# Reading a minibinder interface with a DUF3052 protein

Our target was a DUF3052 domain-containing protein from the Terrabacteria group. Its binding site combined a stretch of strand with neighbouring helices and a loop at the end of the chain.

The target sequence was: MDASVIKKLQFKSGTKAAVLNAPPGYVDESIPVSESLTGAAGQSLDFVQVFVRNAGDLARVIPEVQKALKHDGLLWISYPKGSSKVKTDLNRDILWKEMEQYHLLGVSLVSIDETWSAMRFRPADKVGSSP

The starting design, an 80-residue minibinder, was: DEAERLRRRFFREFAKLNEDEQEEYFDTFSLAFMNEGKRLGPAAERRYEEALERLKEAAGLPLEELAERLFEIFEALLSQ

Backbone model:
């Protein structure tokens, strides 16, 4: 994860963070993140990024992420771009719709690299807040 | 009313961006647009989905044509 990606994902120093299923080389020693949710029960994390390839991956991981991440903590779901060689049943619209069942709405989309995009999700009750 | 705020915000911010930045901005704007449709209920959600498809088709147009097309799309959406 390079400096431009760190800025795009709003990752801040001192953040309790996990990055799951990342491609090789994405997580390195310069970035203080866990690669698992072990020990994070009780919604103690500030930031979670999960790399997924299909909707089945979401069903396996999102319930566990919701147990580990603070309410309205930074949640990024990374999925393969349509231009990538990675086979997937996900795209921006499908991912946005699939996450509704977890009461999460996509609010931002950024490019990670030539292969991966990332969408930020927030709890539905935090999106479109009253004036 | 929220649709009008979304239209004005889109046009104001989009025009300042280079091509790569415009693509990222449009994708994020699409999410805000879809979230508004969902907030308003199932009938509105369908109308917003249809309007977004027209916006996707317009996204490659020159800026002046895009602005005119956005006005037409939002005007049609608001008249419902």
């Amino acid at each position: 994860m390079d400096a431009s990606v760190i800025k795009k994902l709003q990752f801040k120093s001192g953040t309790k963070a996990a990055v799951l299923n990342a491609p090789p080389g994405y997580v390195d020693e310069s970035i203080p993140v866990s690669e698992s949710l072990t020990g994070a029960a009780g919604q103690s994390l500030d930031f979670v990024q999960v790399f997924v390839r299909n909707a089945g991956d979401l069903a396996r991981v999102i319930p566990e992420v919701q147990k580990a991440l603070k309410h309205d903590g930074l949640l990024w779901i990374s999925y393969p771009k349509g231009s990538s060689k990675v086979k997937t049943d996900l795209n921006r619209d499908i991912l946005w719709k699939e996450m509704e069942q977890y009461h999460l709405l996509g609010v931002s989309l950024v490019s990670i690299d030539e292969t991966w995009s990332a969408m930020r999700f927030r709890p539905a009750d935090k999106v479109g807040s009253s004036p | 009313d929220e649709a009008e705020r979304l239209r004005r915000r889109f046009f104001r911010e989009f025009a300042k961006l280079n091509e790569d930045e415009q693509e990222e901005y449009f994708d994020t704007f699409s999410l805000a647009f879809m979230n508004e449709g969902k907030r308003l209920g199932p009938a509105a959600e369908r109308r917003y989905e249809e309007a977004l498809e027209r916006l996707k088709e317009a996204a490659g147009l020159p800026l002046e044509e895009l602005a005119e097309r956005l006005f037409e799309i939002f005007e049609a959406l608001l008249s419902q």

On the target, the strand ran from L105 to S111, while the helices presented the aromatic W96 and the charged K8, R92, D93, K97 and E100. The binder met this surface mainly through its second helix.

Nothing here was measured in a laboratory, so all structures and binding effects were computational predictions. In each trial, a script mutated the best binder so far, which we will call the current lead, and the variant was compared with it.

## Trial 1

We began with K to R at position 38 and L to K at position 40, a pair predicted to be neutral. Both sat in helix 2. Like the lysine before it, R38 lay against the target's W96, E100 and L105 and formed a salt bridge with E100. Neither residue at position 40 made a lasting target contact. The starting design remained the current lead.

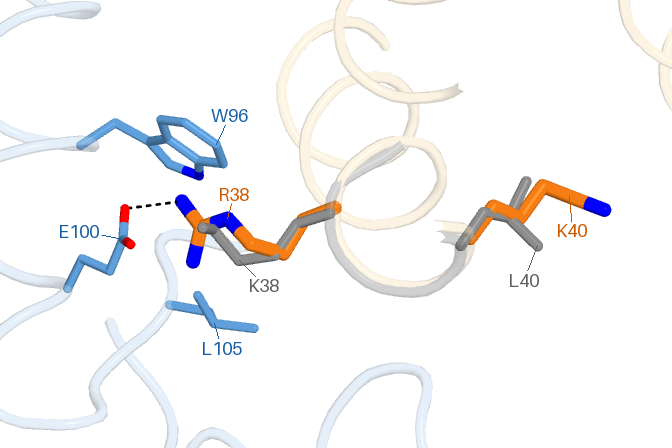
K to R at position 38 and L to K at position 40, with old side chains in gray, new ones in orange, and target W96, E100 and L105 in blue. The close-ups each come from a single predicted structure, whose polar contacts are dashed; some don't hold up in repeat predictions, and the text doesn't count them.

## Trial 2

E to S at position 24, together with N to M at position 35, was predicted to weaken binding. In helix 2, E24 had formed a salt bridge with target K8 and a hydrogen bond to the target backbone at S111. Binder N35 had hydrogen-bonded to the target's W96 and G106 backbone. The variant could not be placed reliably and was dropped, and either mutation could have been responsible.

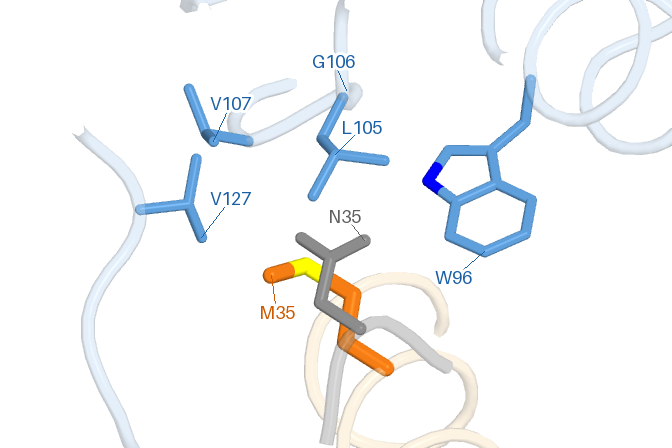
N to M at position 35, among target W96, L105, G106, V107 and V127.

## Trial 3

On its own, N to I at position 35 was predicted to be neutral. Isoleucine gave up the hydrogen bonds to target W96 and G106 and touched only target V127. Elsewhere, binder K38 left target W96, while binder E49 gained a salt bridge with target K97, perhaps compensating. The asparagine's hydrogen bonds thus seemed dispensable here, and the current lead stood.

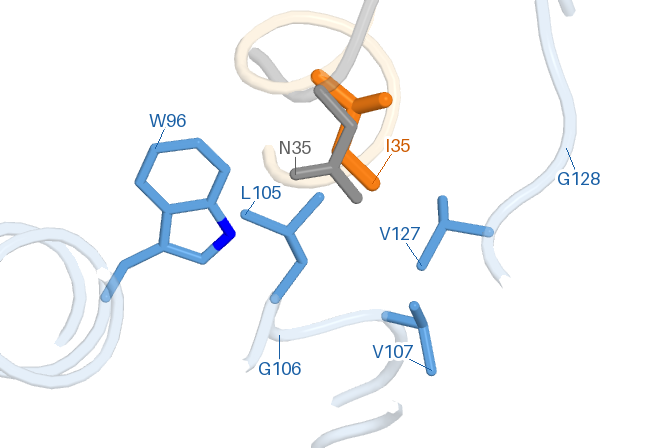
N to I at position 35, beside target W96, L105, G106 and V127.

## Trial 4

Next came E to L at position 24, predicted to be strongly deleterious. A leucine side chain could supply neither the charge that paired with target K8 nor an acceptor for the target's S111 backbone. No dependable binding arrangement emerged, so the loss of those interactions was only an inferred cause. The mutation was not kept.

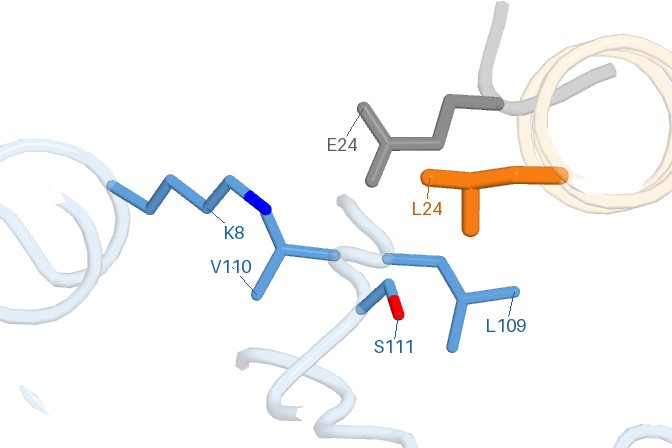
E to L at position 24, near target K8, L109, V110 and S111.

## Trial 5

E to W at position 24 and M to W at position 34 were together predicted to weaken binding greatly. The acid facing target K8 was gone again, and a bulky ring replaced the helix 2 methionine that had rested on target W96. Lost charge pairing and crowding were both plausible, but the modelled complex was too uncertain to say. Neither mutation went forward.

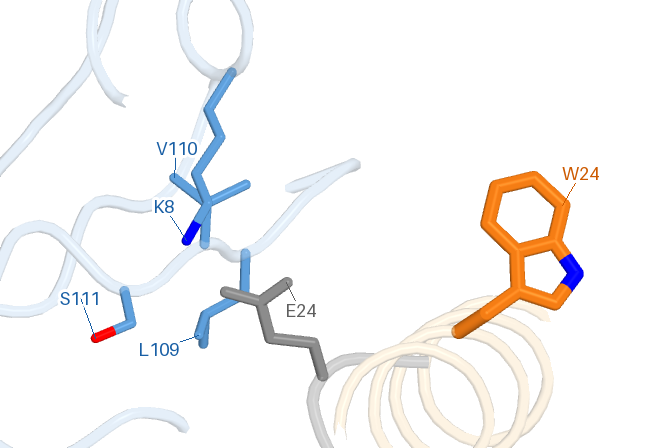
E to W at position 24, with the variant overlaid on the earlier design's pose beside target K8, L109, V110 and S111.

## Trial 6

L to M at position 31 was predicted to be deleterious. From the middle of helix 2, L31 had nestled among the target's R92, G106, V107, S108 and M119. Methionine, though also hydrophobic, was longer and more flexible, and may have fitted less snugly. Its contacts could not be assigned with confidence, and leucine stayed.

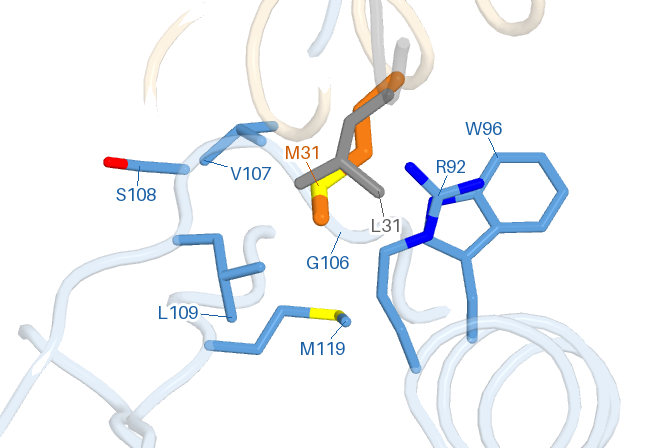
L to M at position 31, surrounded by target R92, W96, G106 to L109 and M119.

## Trial 7

L to Y at position 52 was predicted to strengthen binding greatly. This position lay in helix 3, where leucine had made no consistent contact with the target. Tyrosine reached target R92 and D93, resting against both and hydrogen-bonding to both. The larger, aromatic side chain plausibly extended the interface, outweighing the contacts that binder L31 lost with target G106 and the packing that binder K38 lost with target W96 and E100. This variant became the current lead.

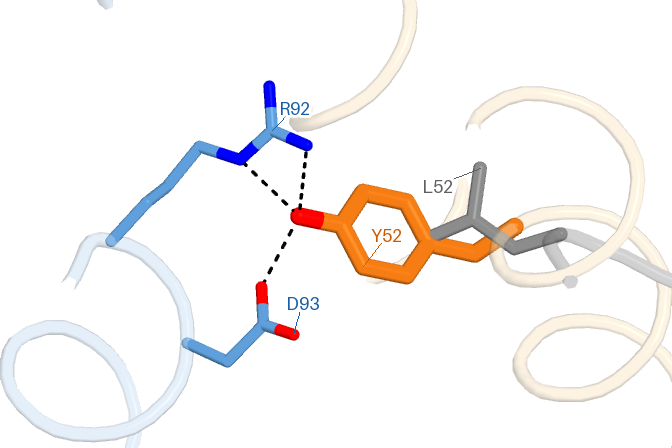
L to Y at position 52, facing target R92 and D93.

## Trial 8

With binder Y52 in place, L to W at position 31 was predicted to be highly deleterious. Leucine had sat between target R92, V107, S108 and M119, a space probably too tight for tryptophan's double ring. The prediction offered no trustworthy complex in which to check that idea, and the current lead was unchanged.

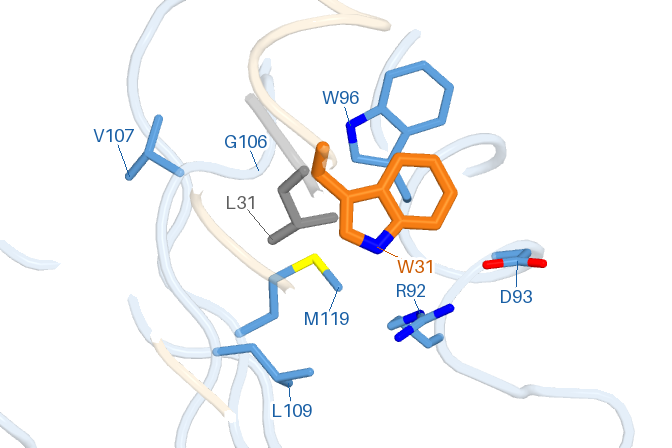
L to W at position 31, among target R92, D93, W96, G106, V107, L109 and M119.

## Trial 9

L to M at position 31, now made on the Y52 design, was predicted to weaken binding. Methionine kept leucine's contacts with target V107, S108 and M119 and added target W96, G106 and L109, but lost target R92. Binder K38 gained some packing, while binder N35 lost its hydrogen bond to target W96. Touching more residues apparently did not amount to a better fit, and L31 was retained.

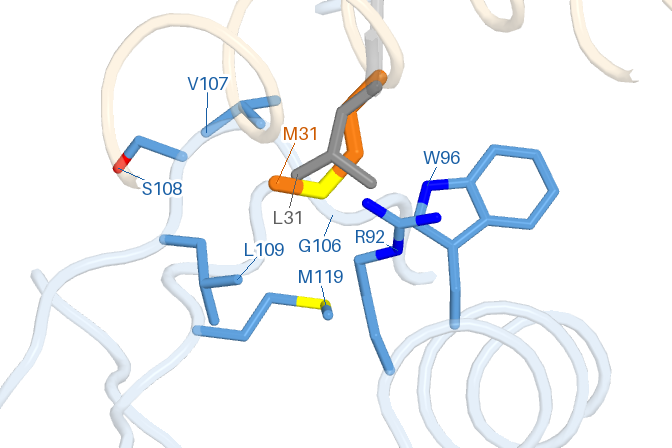
L to M at position 31, with target R92, W96, G106 to L109 and M119.

## Trial 10

Y to F at position 52 was predicted to be neutral. Without its hydroxyl, the ring lost the hydrogen bonds to target R92 and D93 and only grazed R92. Meanwhile, binder L31, M34 and K38 gained contacts with target G106, D93 and W96, respectively, and binder E53 no longer sat near the like-charged target D93. Either these shifts compensated, or the ring mattered more than its hydrogen bonds. The current lead kept tyrosine.

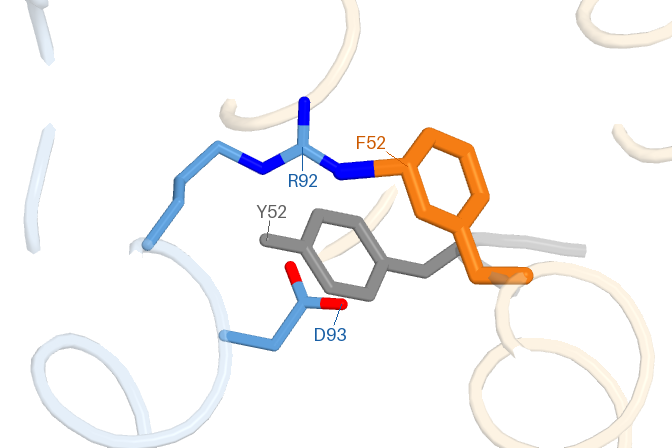
Y to F at position 52, with the old binder overlaid on the new pose beside target R92 and D93.

## Trial 11

K to R at position 38, combined with E to R at position 45, was predicted to be beneficial. Binder R38 preserved the salt bridge with target E100 and added contact with target L105. In helix 3, E45 had lacked a stable partner, whereas R45 also paired with target E100, despite lying near the positive target K97. More positive charge around that glutamate was a reasonable explanation, although neither mutation was tested alone. Both entered the current lead.

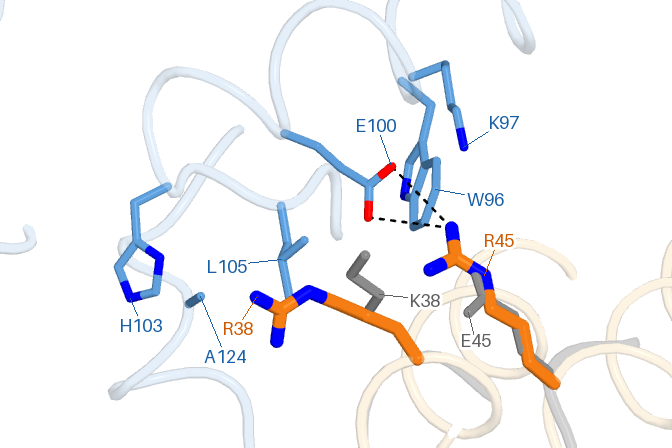
K to R at position 38 and E to R at position 45, near target W96, K97, E100 and L105.

## Trial 12

N to Y at position 35 and Y to H at position 52 were jointly predicted to weaken binding severely. Binder Y35 leaned on target V107 and V127 but lacked asparagine's hydrogen bonds to target W96 and G106. Binder H52 kept a hydrogen bond to target D93, while losing the packing there and the bond to target R92. Extra bulk at one site or a smaller ring at the other may have done the damage, and both were discarded.

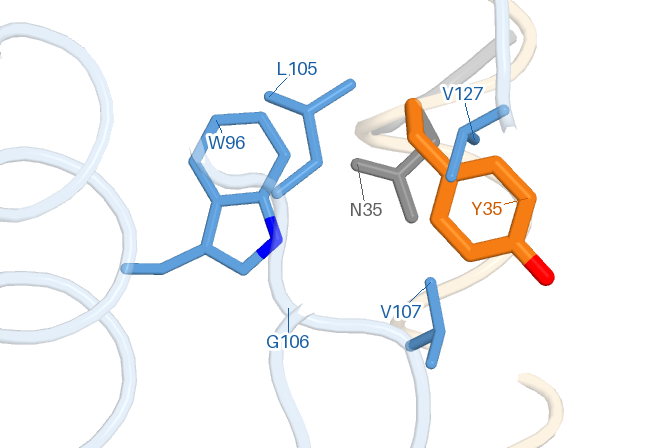
N to Y at position 35, alongside target W96, L105, G106, V107 and V127.

## Trial 13

D to E at position 20 was predicted to be deleterious. Early in helix 2, aspartate had made no persistent target contact, and the longer glutamate reached target K8 to form a salt bridge. Elsewhere, binder K56 stopped resting against target R92. These contacts did not clearly explain the result, a reminder that a new salt bridge need not help. Binder D20 stayed.

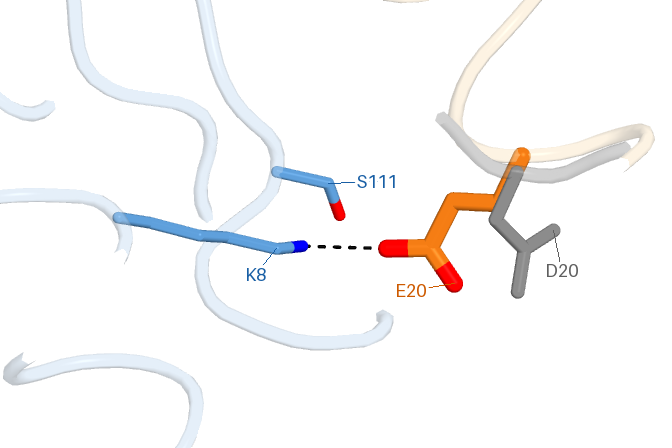
D to E at position 20, close to target K8 and S111.

## Trial 14

Applied to the current lead, E to L at position 24 was predicted to weaken binding sharply. Leucine still touched target V110, but the packing and salt bridge with target K8 disappeared, as did the hydrogen bond to the target's S111 backbone. Binder K56 also lost its packing against target R92. Hydrophobic contact seemed a poor substitute for glutamate's polar interactions, and the variant was set aside.

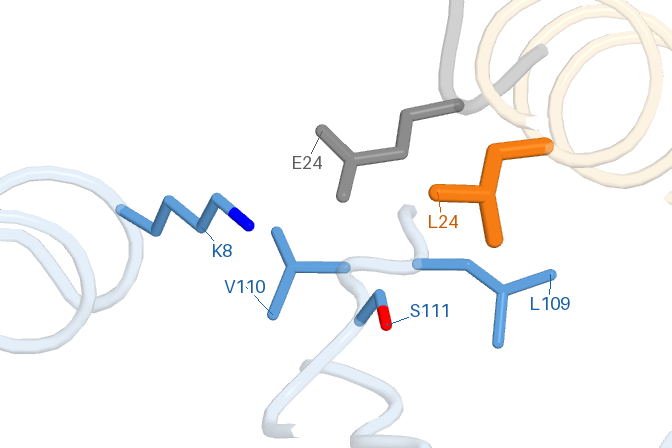
E to L at position 24, opposite target K8, L109, V110 and S111.

## Trial 15

F to R at position 74 was predicted to strengthen binding. Neither side chain at this helix 4 position engaged the target steadily. Elsewhere, binder F29, L31 and R45 gained contacts with target P131, G106 and W96, respectively, while binder Y52 let go of target D93 and binder K56 lost its packing on target R92. The effect was presumably indirect, and the contacts did not reveal its cause. R74 was carried forward in the current lead.

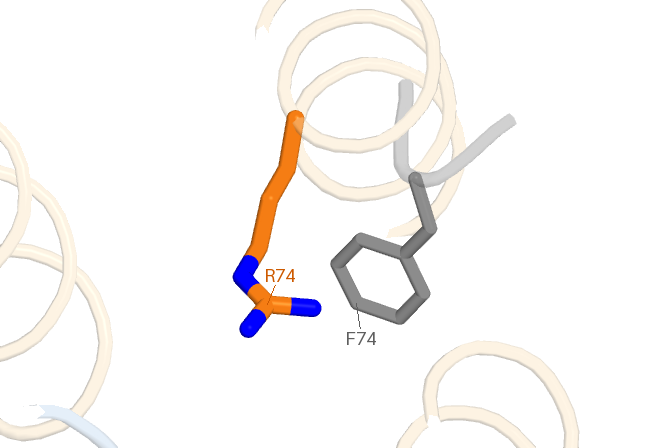
F to R at position 74, with no target residue near enough to be drawn.

## Trial 16

L to M at position 6, paired with R to F at position 9, was predicted to be strongly deleterious. In helix 1, L6 had rested against target P131 and R9 had brushed it, but neither replacement held any target contact. A new hydrogen bond from binder S30 to target R92 accompanied the loss. The contact with the target's tail may have mattered, though such small changes only partly explained so large an effect. Neither mutation was kept.

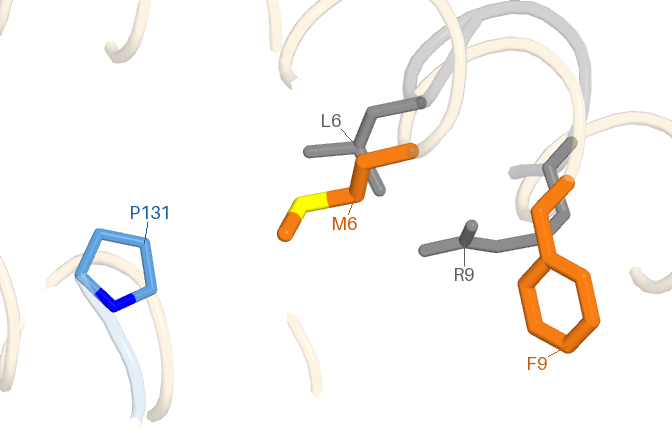
L to M at position 6 and R to F at position 9, beside target P131.

## Trial 17

E to N at position 49 was predicted to weaken binding greatly. From helix 3, glutamate had only skimmed target W96 and K97, and asparagine had no regular partner. Although some contacts appeared elsewhere, binder D27 lost its salt bridge with target R92, and binder L31 left target G106. Negative charge near target K97 may have helped to seat the binder, but the light direct contact hardly accounted for the size of the drop. E49 remained in the current lead.

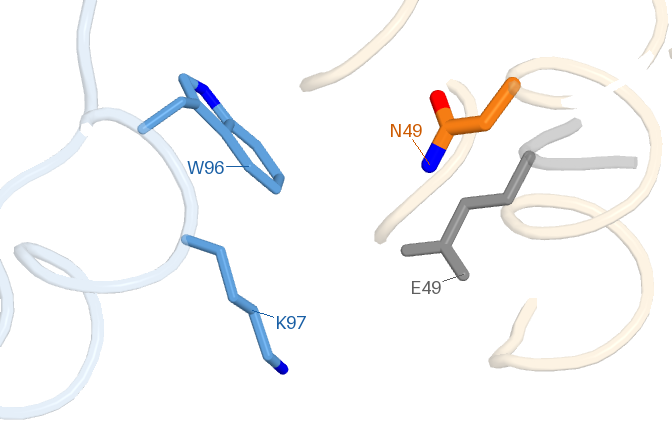
E to N at position 49, next to target W96 and K97.

## Trial 18

A to D at position 32 was predicted to be deleterious. This helix 2 alanine had sat against target P131, whereas aspartate made only glancing contact with target V107. Binder F29 also lost target P131, although binder S30 and R39 gained contacts with target R92 and G128, respectively. A charged group was probably ill suited to this nonpolar spot, and alanine was retained.

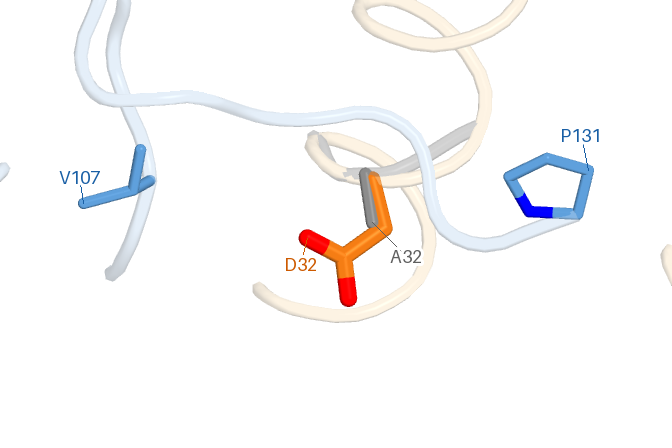
A to D at position 32, with target V107 and P131.

## Trial 19

T to W at position 28 and R to S at position 39 were together predicted to be highly deleterious. Both lay in helix 2. W28 still met target S108 but lost threonine's hydrogen bond to the target's L109 backbone, and S39 scarcely reached target S129, where arginine had rested. Binder L31 also lost target G106. Either mutation could have loosened the fit, and the current lead stood.

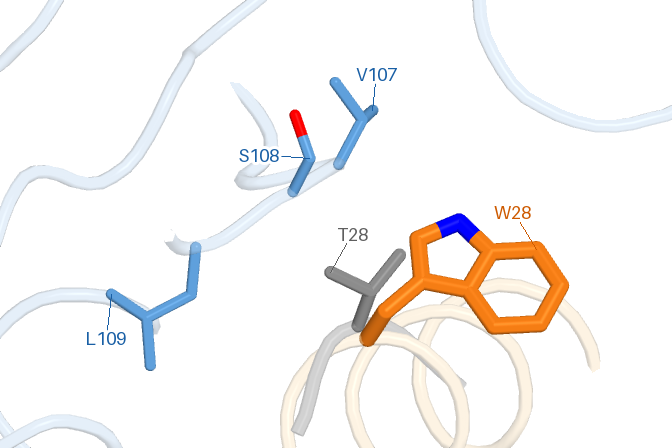
T to W at position 28, along target V107, S108 and L109.

## The resulting design and what the target favored

The best design overall was: DEAERLRRRFFREFAKLNEDEQEEYFDTFSLAFMNEGRRLGPAARRRYEEAYERLKEAAGLPLEELAERLFEIREALLSQ

It carried L to Y at position 52, K to R at position 38, E to R at position 45 and F to R at position 74. It was predicted to bind far better than the start, with a confidently modelled interface.

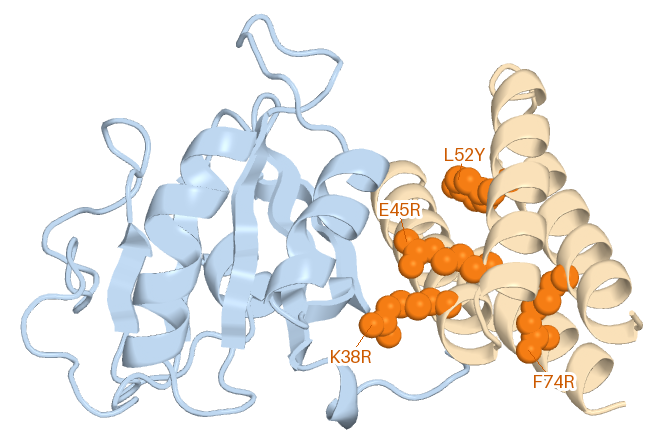
The whole final complex, with the target in pale blue, the binder in pale orange and the side chains that differ from the start as orange spheres.

So what did this target want from a binder? Along the binder's helix 2, the predictions favored a glutamate at position 24, pairing with target K8 and the target's S111 backbone, and a compact, branched leucine at 31 against the target's strand. Binder D27 paired with target R92, binder T28 bonded to the target's L109 backbone, and binder M34 lay on target W96, though none of these was tested alone. Position 35 accepted asparagine or isoleucine, and position 32 did better with a small, nonpolar alanine than with an acid.

Opposite the target's helical face, the predictions favored tyrosine or phenylalanine at binder position 52 near target R92, the pair of arginines at 38 and 45 around target E100, and glutamate at 49 near target K97. Away from the interface, arginine was preferred at binder position 74, for unclear reasons.

They argued against removing the binder's acids at 24 and 49, lengthening the one at 20, or putting methionine or tryptophan at 31. The paired mutations at 6 and 9, at 28 and 39, and at 35 and 52 were also disfavored. Overall, the predictions favored a closely fitted hydrophobic center, flanked by complementary charges and extended by an aromatic ring from helix 3.